# Designing a minibinder against an integrase domain

The target is an integrase catalytic domain-containing protein from Lactobacillaceae.

Target sequence: MGDFELDTVVGPRGHSKAVLLTLIDRKSRFLWAYRLKDRTTATVNEALTKFLTTFNGPVHSFTVDRGTEFSGLVSLESQYGIKTYYCHAYTPAERGSNERFNRNLRYFYPKGTRFEHISAQDLTTTLLQINQRPLKILDWQTPYQVMLTNLSKNSD

Starting binder sequence: MSTDQVTIQLIASLLAIFADDDDYRLFDDIAKGSSSFEEFISALKKNGFDEDFLDAVRFAYDVLERARQ

Modelled complex:
Amino acid sequence: MGDFELDTVVGPRGHSKAVLLTLIDRKSRFLWAYRLKDRTTATVNEALTKFLTTFNGPVHSFTVDRGTEFSGLVSLESQYGIKTYYCHAYTPAERGSNERFNRNLRYFYPKGTRFEHISAQDLTTTLLQINQRPLKILDWQTPYQVMLTNLSKNSD
Amino acid sequence: MSTDQVTIQLIASLLAIFADDDDYRLFDDIAKGSSSFEEFISALKKNGFDEDFLDAVRFAYDVLERARQ
Repeated sequence: MGDFELDTVVGPRGHSKAVLLTLIDRKSRFLWAYRLKDRTTATVNEALTKFLTTFNGPVHSFTVDRGTEFSGLVSLESQYGIKTYYCHAYTPAERGSNERFNRNLRYFYPKGTRFEHISAQDLTTTLLQINQRPLKILDWQTPYQVMLTNLSKNSD
Repeated sequence: MSTDQVTIQLIASLLAIFADDDDYRLFDDIAKGSSSFEEFISALKKNGFDEDFLDAVRFAYDVLERARQ
């Protein structure tokens, strides 16, 4: 674990700049989503710095599409020793985890949702519901169970 | 690391974005220094985190603990 897929989920164009930045660990399928005021490089890097400061597991790589919001990741690579991989356009296998989990987020936050006013409790509730769903790919474990197990072992 | 310590640090990573830019490092320091959830909440309160934020932290812990059991 420690290999993350990153993406953004946008609000209604022309009405809202706020987005959700999503991170998913490829092994555990554990999902983080951060409410950001906009999709600028600076805002994305600030949020990723908060993630890198507070997450106490391994972080080896970020895999992103070629969105301009991710163009500043090089500054985090040297500071945190993280490798950045850019997806080739339309390569579903490289993006499979984010595509499925972004659809799960859209169940709770349909297109047209404005993210500016989503509370910490509302977003946390949604993430915890997603992270507690048993997944076939995890042998019917939840992302939370797999993450908890992996983090408990990582003191080795 | 105990199950509480792992859960506390996961909560810190989930809620860091809702801490002010200057406060998230303190939030992280407290999380890493706490052995139990009661210690974590008490330290956050002593360090001036507001009740809306503390309620979000308590809610996350309650949900994660129920899922573990």

All structures and outcomes here are computed predictions, and none has been checked by experiment.

1. What happens when the binder's Tyr24 is changed to Ser? The design ranks far lower than the parent sequence (the best design so far, here the starting one), and the replacement is dropped. Tyr24, in the second helix, lies against the target's Lys50 and Thr53. With serine there is no reliable predicted placement of the binder, so new contacts cannot be read. The ring probably supplies a broad surface that such a short side chain cannot.

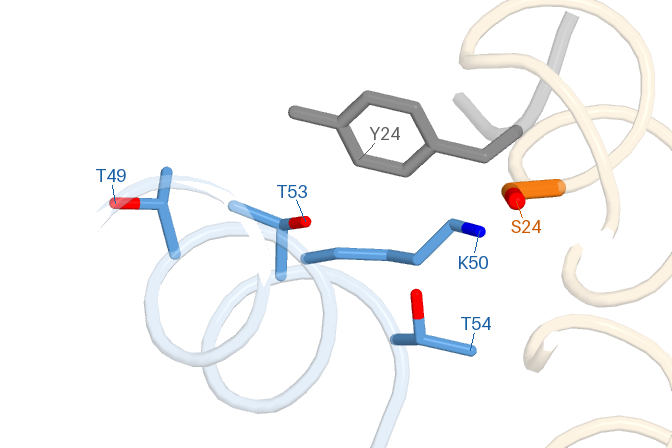
Tyr24 to Ser near Thr49, Lys50, Thr53 and Thr54, with the old side chain gray, the new one orange and the target's residues blue. The close-ups each come from a single predicted structure, whose polar contacts are dashed; the text counts only contacts that most of the models share.

2. How does the binder respond to Ala19 to Val, in the loop after its first helix? The modelled interaction gets stronger, and this becomes the parent sequence. Either residue hydrogen bonds through its backbone to the target's Lys50, while binder Thr7 loses a hydrogen bond to target Tyr144. These contacts do not explain the gain, though branched valine may restrict the loop to a useful shape.

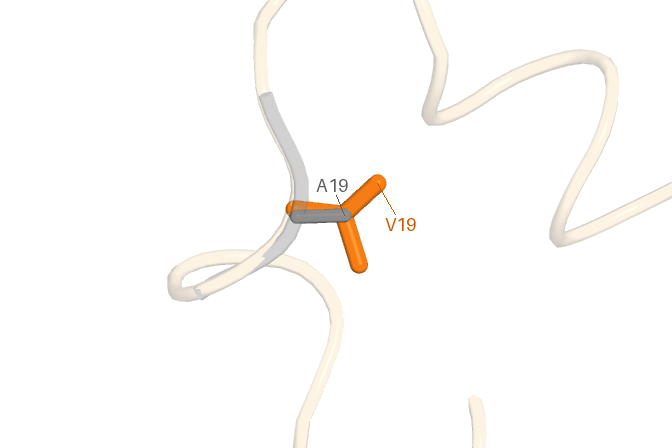
Ala19 to Val, with no target residue close enough to be drawn.

3. Does Arg68 to Leu, near the end of the binder's fourth helix, make a difference? The ranking hardly moves, so arginine stays. Leucine keeps the contact with the target's Leu148 and adds one with Tyr144. Binder Thr7 regains its hydrogen bond to Tyr144 as binder Leu64 loses a backbone bond to the same residue. Neither a positive charge nor extra nonpolar contact seems decisive here.

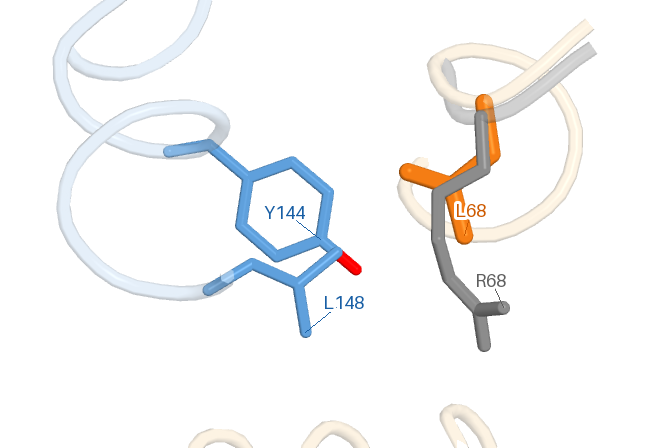
Arg68 to Leu beside the target's Tyr144 and Leu148.

4. What about Tyr24 to Glu in the binder? This ranks lower, and tyrosine is retained. Glutamate still lies against the target's Lys50 and forms a salt bridge with it, but gives up Thr53. Binder Asp28 also loses contact with target Thr53 and Thr54. Together with the serine result, this suggests that covering this target helix is worth more than pairing with its charge.

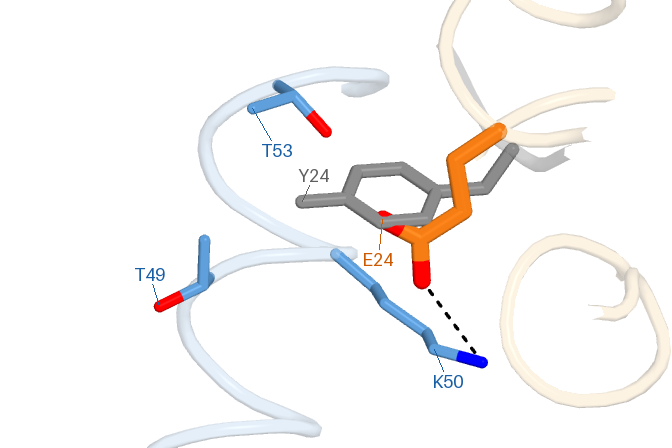
Tyr24 to Glu beside the target's Thr49, Lys50 and Thr53.

5. Where do Val6 to Ile, Gln9 to His and Arg66 to Lys take the binder? It ranks higher, and all three replacements enter the parent sequence. In the first helix, Ile6 keeps valine's contacts with the target's Leu148 and Leu151, and its extra carbon extends the reach to Ser152. His9 preserves glutamine's hydrogen bond to target Asn56, and neither residue at 66 has a steady target contact. Fuller packing at position 6 is a plausible cause, but this step cannot separate the three.

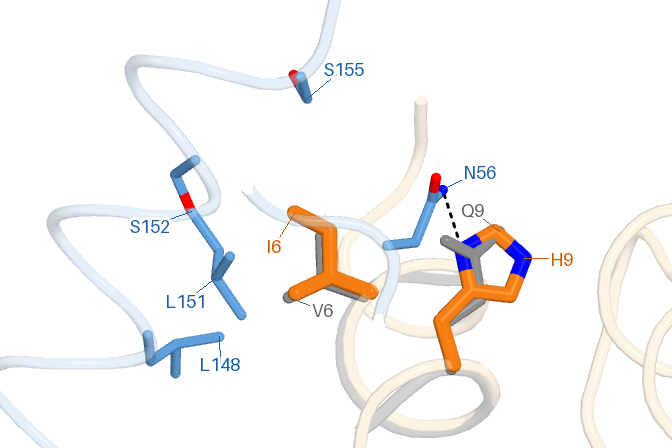
Val6 to Ile and Gln9 to His near the target's Asn56, Leu148, Leu151 and Ser152.

6. What follows from Leu14 to Ala, Val19 to Ala and Phe59 to Ser in the binder? The modelled interaction gets much weaker, and the set is discarded. Leu14 rests on the target's aromatic Phe30 and Trp32, whereas alanine only grazes the surface. Ala19 lacks the backbone hydrogen bond to target Lys50. In the fourth helix, Ser59 trades phenylalanine's contacts with target Thr125 and Leu128 for a hydrogen bond to Gln121. Lost nonpolar bulk at several sites is the likely cost.

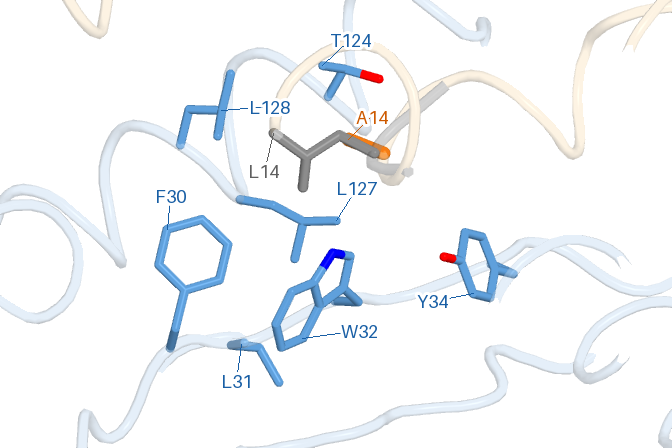
Leu14 to Ala near the target's Phe30, Trp32, Tyr34 and Thr124.

7. How does the binder fare with Leu10 to Ile, Ala16 to Gly and Phe59 to Leu? It falls far down the ranking, and none is kept. Ile10 still meets the target's Phe30 and Tyr144 but exchanges Met147 for Leu151. Gly16 loses alanine's fit against target Lys50 and Thr54, and Leu59 slips away from Thr125 and Leu128. Glycine may also loosen the first helix. Any of these could contribute, and the two nonpolar swaps show that similar chemistry need not preserve contacts.

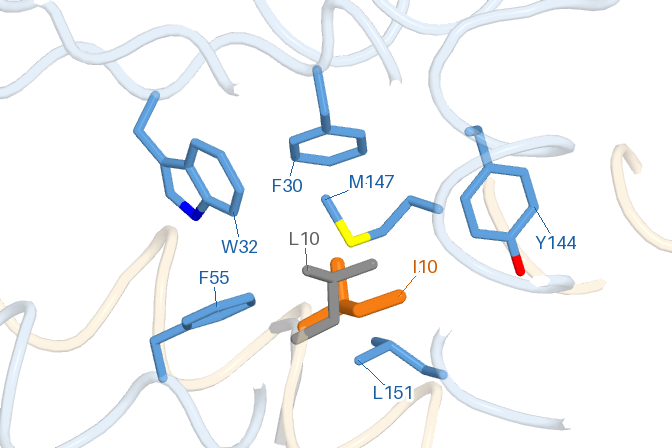
Leu10 to Ile among the target's Phe30, Tyr144, Met147 and Leu151.

8. What is the effect of Ile17 to Gly, Phe18 to Trp and Arg68 to Ala on the binder? The predicted interaction strengthens, making this the new parent sequence. At the end of the first helix, Trp18 keeps phenylalanine's contacts with the target's Arg35, Ser119, Ala120 and Leu123 and adds Ile118. Gly17 gives up isoleucine's packing against target Tyr34, Leu36 and Ala47, and Ala68 only brushes Tyr144 and Leu148. The larger ring may fill its site better, perhaps with glycine giving it room to settle, but no replacement is tested alone.

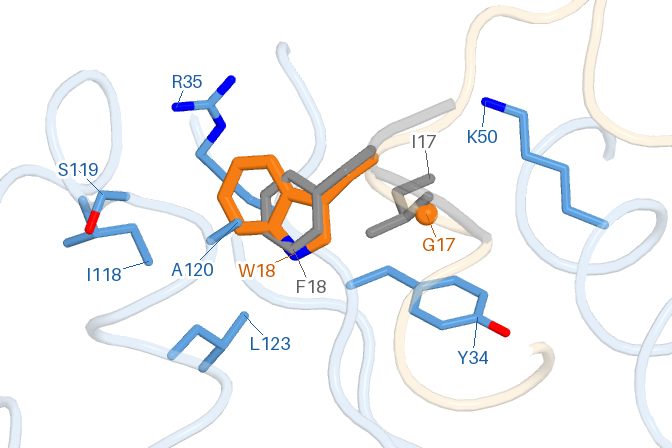
Phe18 to Trp and Ile17 to Gly near the target's Tyr34, Arg35, Ile118, Ala120 and Leu123.

9. What comes of Leu14 to Tyr, Asp20 to Asn and Lys32 to Leu in the binder? The result ranks much lower and is set aside. Tyr14 keeps the target's Phe30 and Trp32, reaches Leu127 and Leu128, and hydrogen bonds to Asn131 and the Leu31 backbone. Loop position 20 stays marginal. Leu32, in the second helix, cannot make lysine's hydrogen bond to the backbone of target Thr53. That loss, or crowding by tyrosine, may outweigh the added contacts.

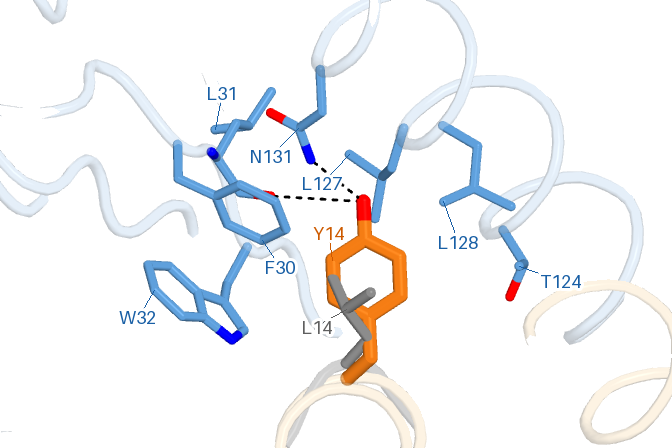
Leu14 to Tyr among the target's Phe30, Leu31, Trp32, Leu127, Leu128 and Asn131.

10. Do Ala16 to Ser, Asp28 to Asn and Ala68 to Gly change the binder's standing? Yes, the modelled interaction gets weaker, and the parent sequence remains. Ser16 adds a hydrogen bond to the target's Thr54, and Asn28, in the second helix, adds one to the Thr53 backbone, while binder Lys32 loses its own bond there. Position 68 stays peripheral. The new bonds may simply replace bonds to water, and serine and glycine both favor helices less than alanine does.

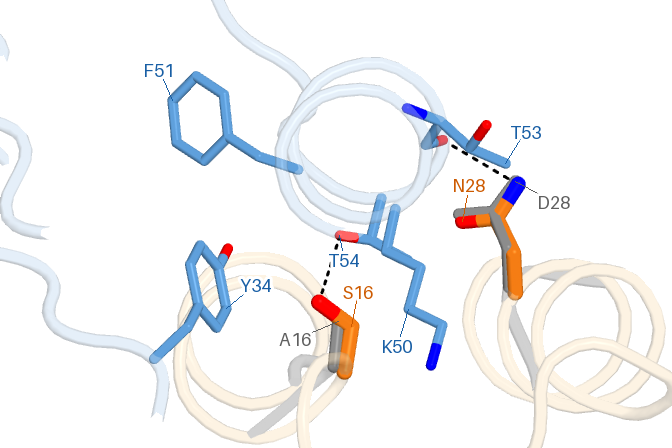
Ala16 to Ser and Asp28 to Asn near the target's Lys50, Thr53 and Thr54.

11. How do Ala16 to Thr, Trp18 to Asn and Lys32 to His work out in the binder? Predicted binding weakens sharply, so all three are dropped. Thr16 gains contact with the target's Tyr34 and a hydrogen bond to Thr54, and His32 bonds to the backbone of target Thr54 instead of Thr53. Small, polar Asn18 retains only Ala120 from tryptophan's broad footprint on the target. Uncovering that patch is a likely contributor, although its share is unknown.

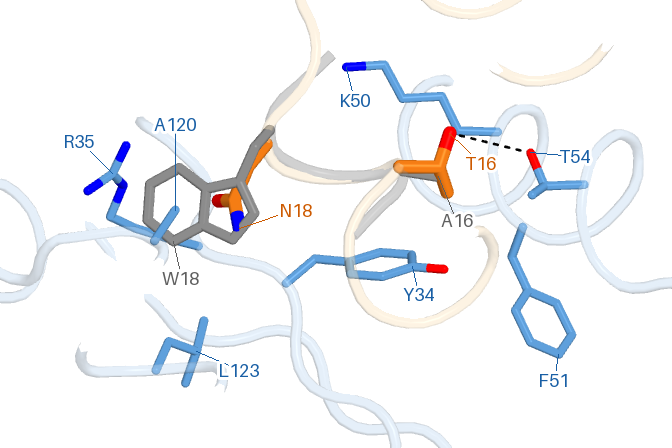
Trp18 to Asn and Ala16 to Thr near the target's Tyr34, Arg35, Thr54, Ala120 and Leu123.

12. What do Ala16 to Met, Phe59 to Tyr and Ala60 to Thr do for the binder? The design ranks far below the parent sequence, which stands. Met16 reaches further, to the target's Tyr34 and Phe51. Tyr59 keeps target Thr125 and Leu128 but loses Gln121, and neighboring Thr60 now meets Leu128. Meanwhile binder Thr3, Thr7 and Val19 lose their respective links to target Leu148, Tyr144 and Lys50. Added bulk may be nudging the first helix out of position.

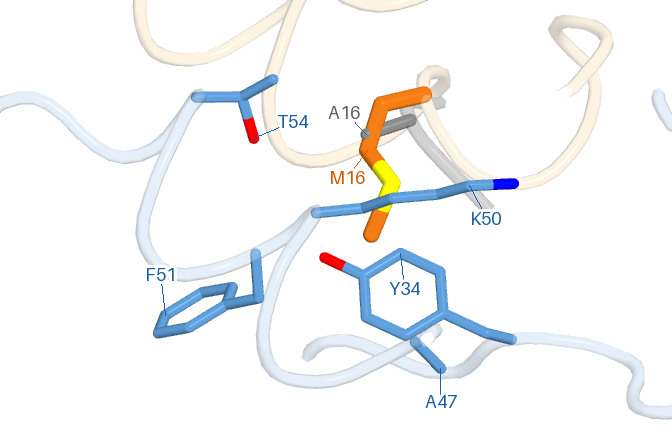
Ala16 to Met near the target's Tyr34, Lys50, Phe51 and Thr54.

13. What happens to the binder with Thr3 to Ile, Trp18 to Leu and Asp21 to Arg? It ranks lower, and nothing is carried forward. Ile3 touches the target's Leu148 just as threonine does, while Leu18 holds on to target Ala120 alone. In the loop, Arg21 removes Asp21's like-charge encounter with target Glu46, but also its salt bridge with Lys50, and engages neither appreciably. Both the smaller footprint and the missing salt bridge could matter.

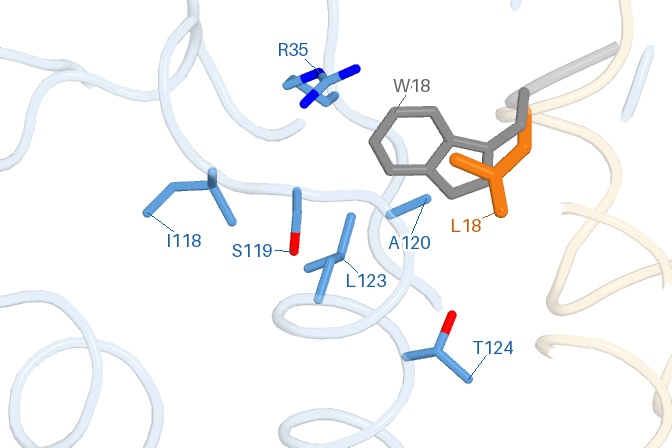
Trp18 to Leu near the target's Arg35, Ile118, Ser119, Ala120 and Leu123.

14. Where does the binder land with Ile6 to Lys, Trp18 to Met and Asp28 to Ala? The modelled interaction is weaker, and the replacements are left behind. Lys6 hydrogen bonds to the target's Ser152 but loses Leu151. Met18 reaches target Ala120 and Leu123 but not Arg35, Ile118 or Ser119. Ala28 keeps target Thr53 and Thr54, although binder Lys32 loses its bond to the Thr53 backbone. As with leucine, nonpolar character alone does not seem to reproduce the tryptophan ring's reach.

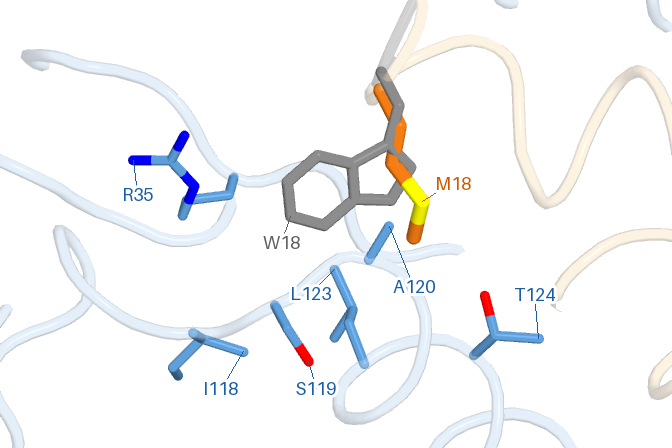
Trp18 to Met near the target's Arg35, Ile118, Ser119, Ala120 and Leu123.

15. What results from Val19 to Asp, Phe59 to Ser and Val63 to Ser in the binder? The ranking drops steeply, leaving the parent sequence in place. Asp19 abandons the target's Lys50 for a salt bridge with Arg35 and a hydrogen bond to the Lys37 backbone. Both serines lose target Leu128 and only skim Gln132, and binder His9 no longer bonds to target Asn56. Such widespread changes suggest that the binder shifts, perhaps because its fourth helix has lost its nonpolar footing.

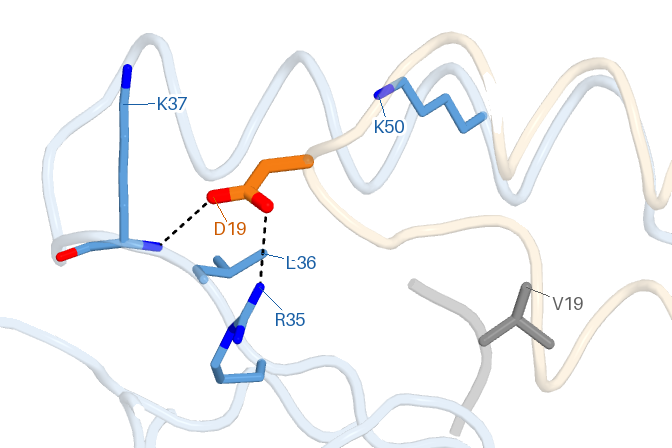
Val19 to Asp near the target's Arg35, Lys37 and Lys50, with the old binder laid onto the new pose.

16. Does the binder's Asp28 to Gln matter on its own? It does: the modelled interaction gets much weaker, and aspartate stays. Glutamine gains a hydrogen bond to the backbone of the target's Thr53 but loses Thr54. Binder Tyr24 leaves target Thr49 and forms new hydrogen bonds, while binder Thr3 and Thr7 lose target Leu148 and Tyr144. The longer side chain may disturb how the binder sits, though the contacts do not fully explain so large a drop.

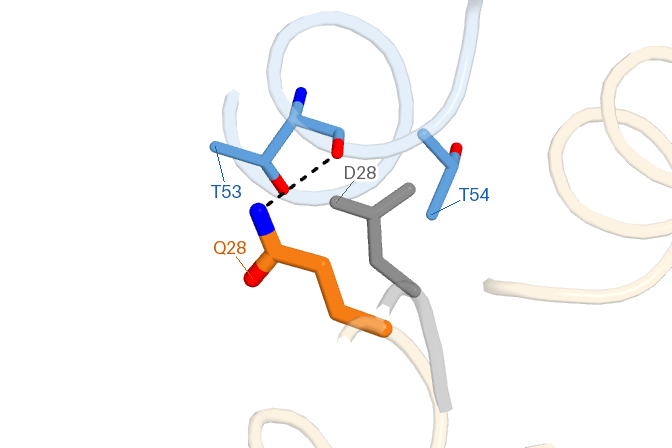
Asp28 to Gln beside the target's Thr53 and Thr54.

17. What does Phe27 to Tyr do in the binder's second helix? The design ranks about level with the parent sequence, so phenylalanine is kept. Tyrosine turns a glancing approach to the target's Thr54 into a real contact, and binder Leu14 picks up target Leu127. The added hydroxyl makes no hydrogen bond to the target, and this position appears to accept either ring.

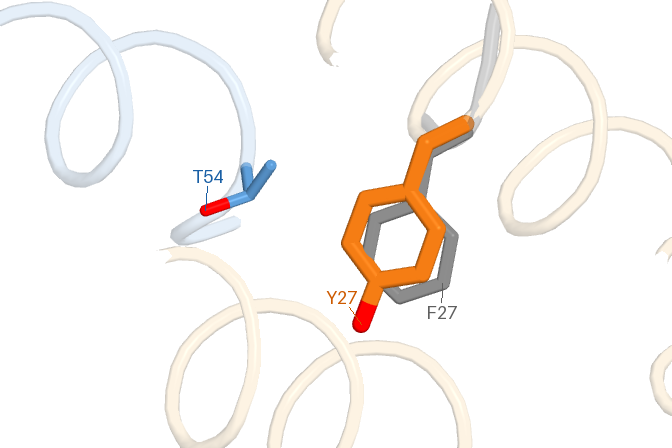
Phe27 to Tyr beside the target's Thr54.

18. And what of Thr7 to His in the binder's first helix? The modelled interaction is essentially unchanged, and threonine remains. Histidine preserves the hydrogen bond to the target's Tyr144 and also rests its ring against that residue, but binder Thr3 and Ile6 lose contact with target Leu148. The gain and the losses may roughly cancel.

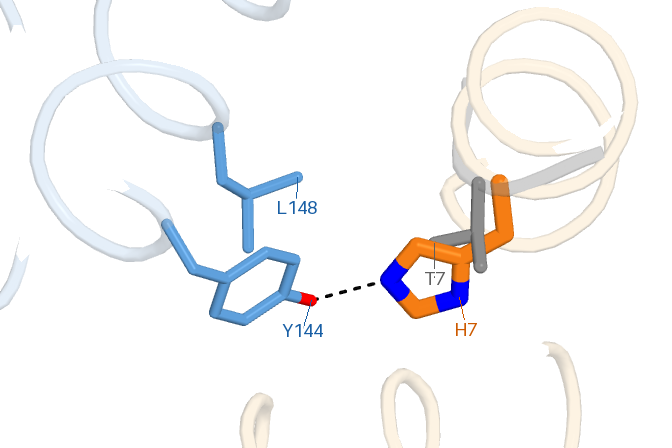
Thr7 to His beside the target's Tyr144 and Leu148.

The best design overall comes from step 8. It ranks far higher than the start, and its interface is predicted with confidence. It carries Val6 to Ile, Gln9 to His, Ile17 to Gly, Phe18 to Trp, Ala19 to Val, Arg66 to Lys and Arg68 to Ala.

Final binder sequence: MSTDQITIHLIASLLAGWVDDDDYRLFDDIAKGSSSFEEFISALKKNGFDEDFLDAVRFAYDVLEKAAQ

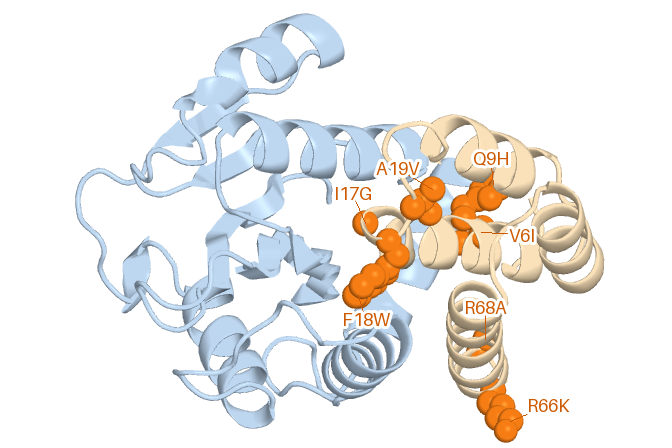
The whole final complex, with the target pale blue, the binder pale orange and the side chains that differ from the start as orange spheres.

For this target, the predictions favor a first helix with well-fitted nonpolar side chains: Ile6 against the target's Leu148 and Leu151, Leu10 and Leu14 around its Phe30, and a large aromatic at 18 spanning its Arg35 and Ile118 to Leu123. Binder Ser13 and His9 supply hydrogen bonds to target Trp32 and Asn56. In the fourth helix, Phe59, Val63 and Leu64 cover target Leu128. Evidence for these preferences, where they are tested, comes from combined replacements.

Along the target's Lys50 to Thr54, single replacements favor Val19 over alanine, Tyr24 over serine or glutamate, and Asp28 over glutamine in the binder. Combined steps also point to a small alanine at 16, Asp21 for its salt bridge, and Lys32 for its hydrogen bond. Binder positions 7, 27 and 68 allow some latitude. The predictions argue against shrinking the aromatic side chains at 18, 24 and 59, and against trading a close fit for an extra hydrogen bond or salt bridge.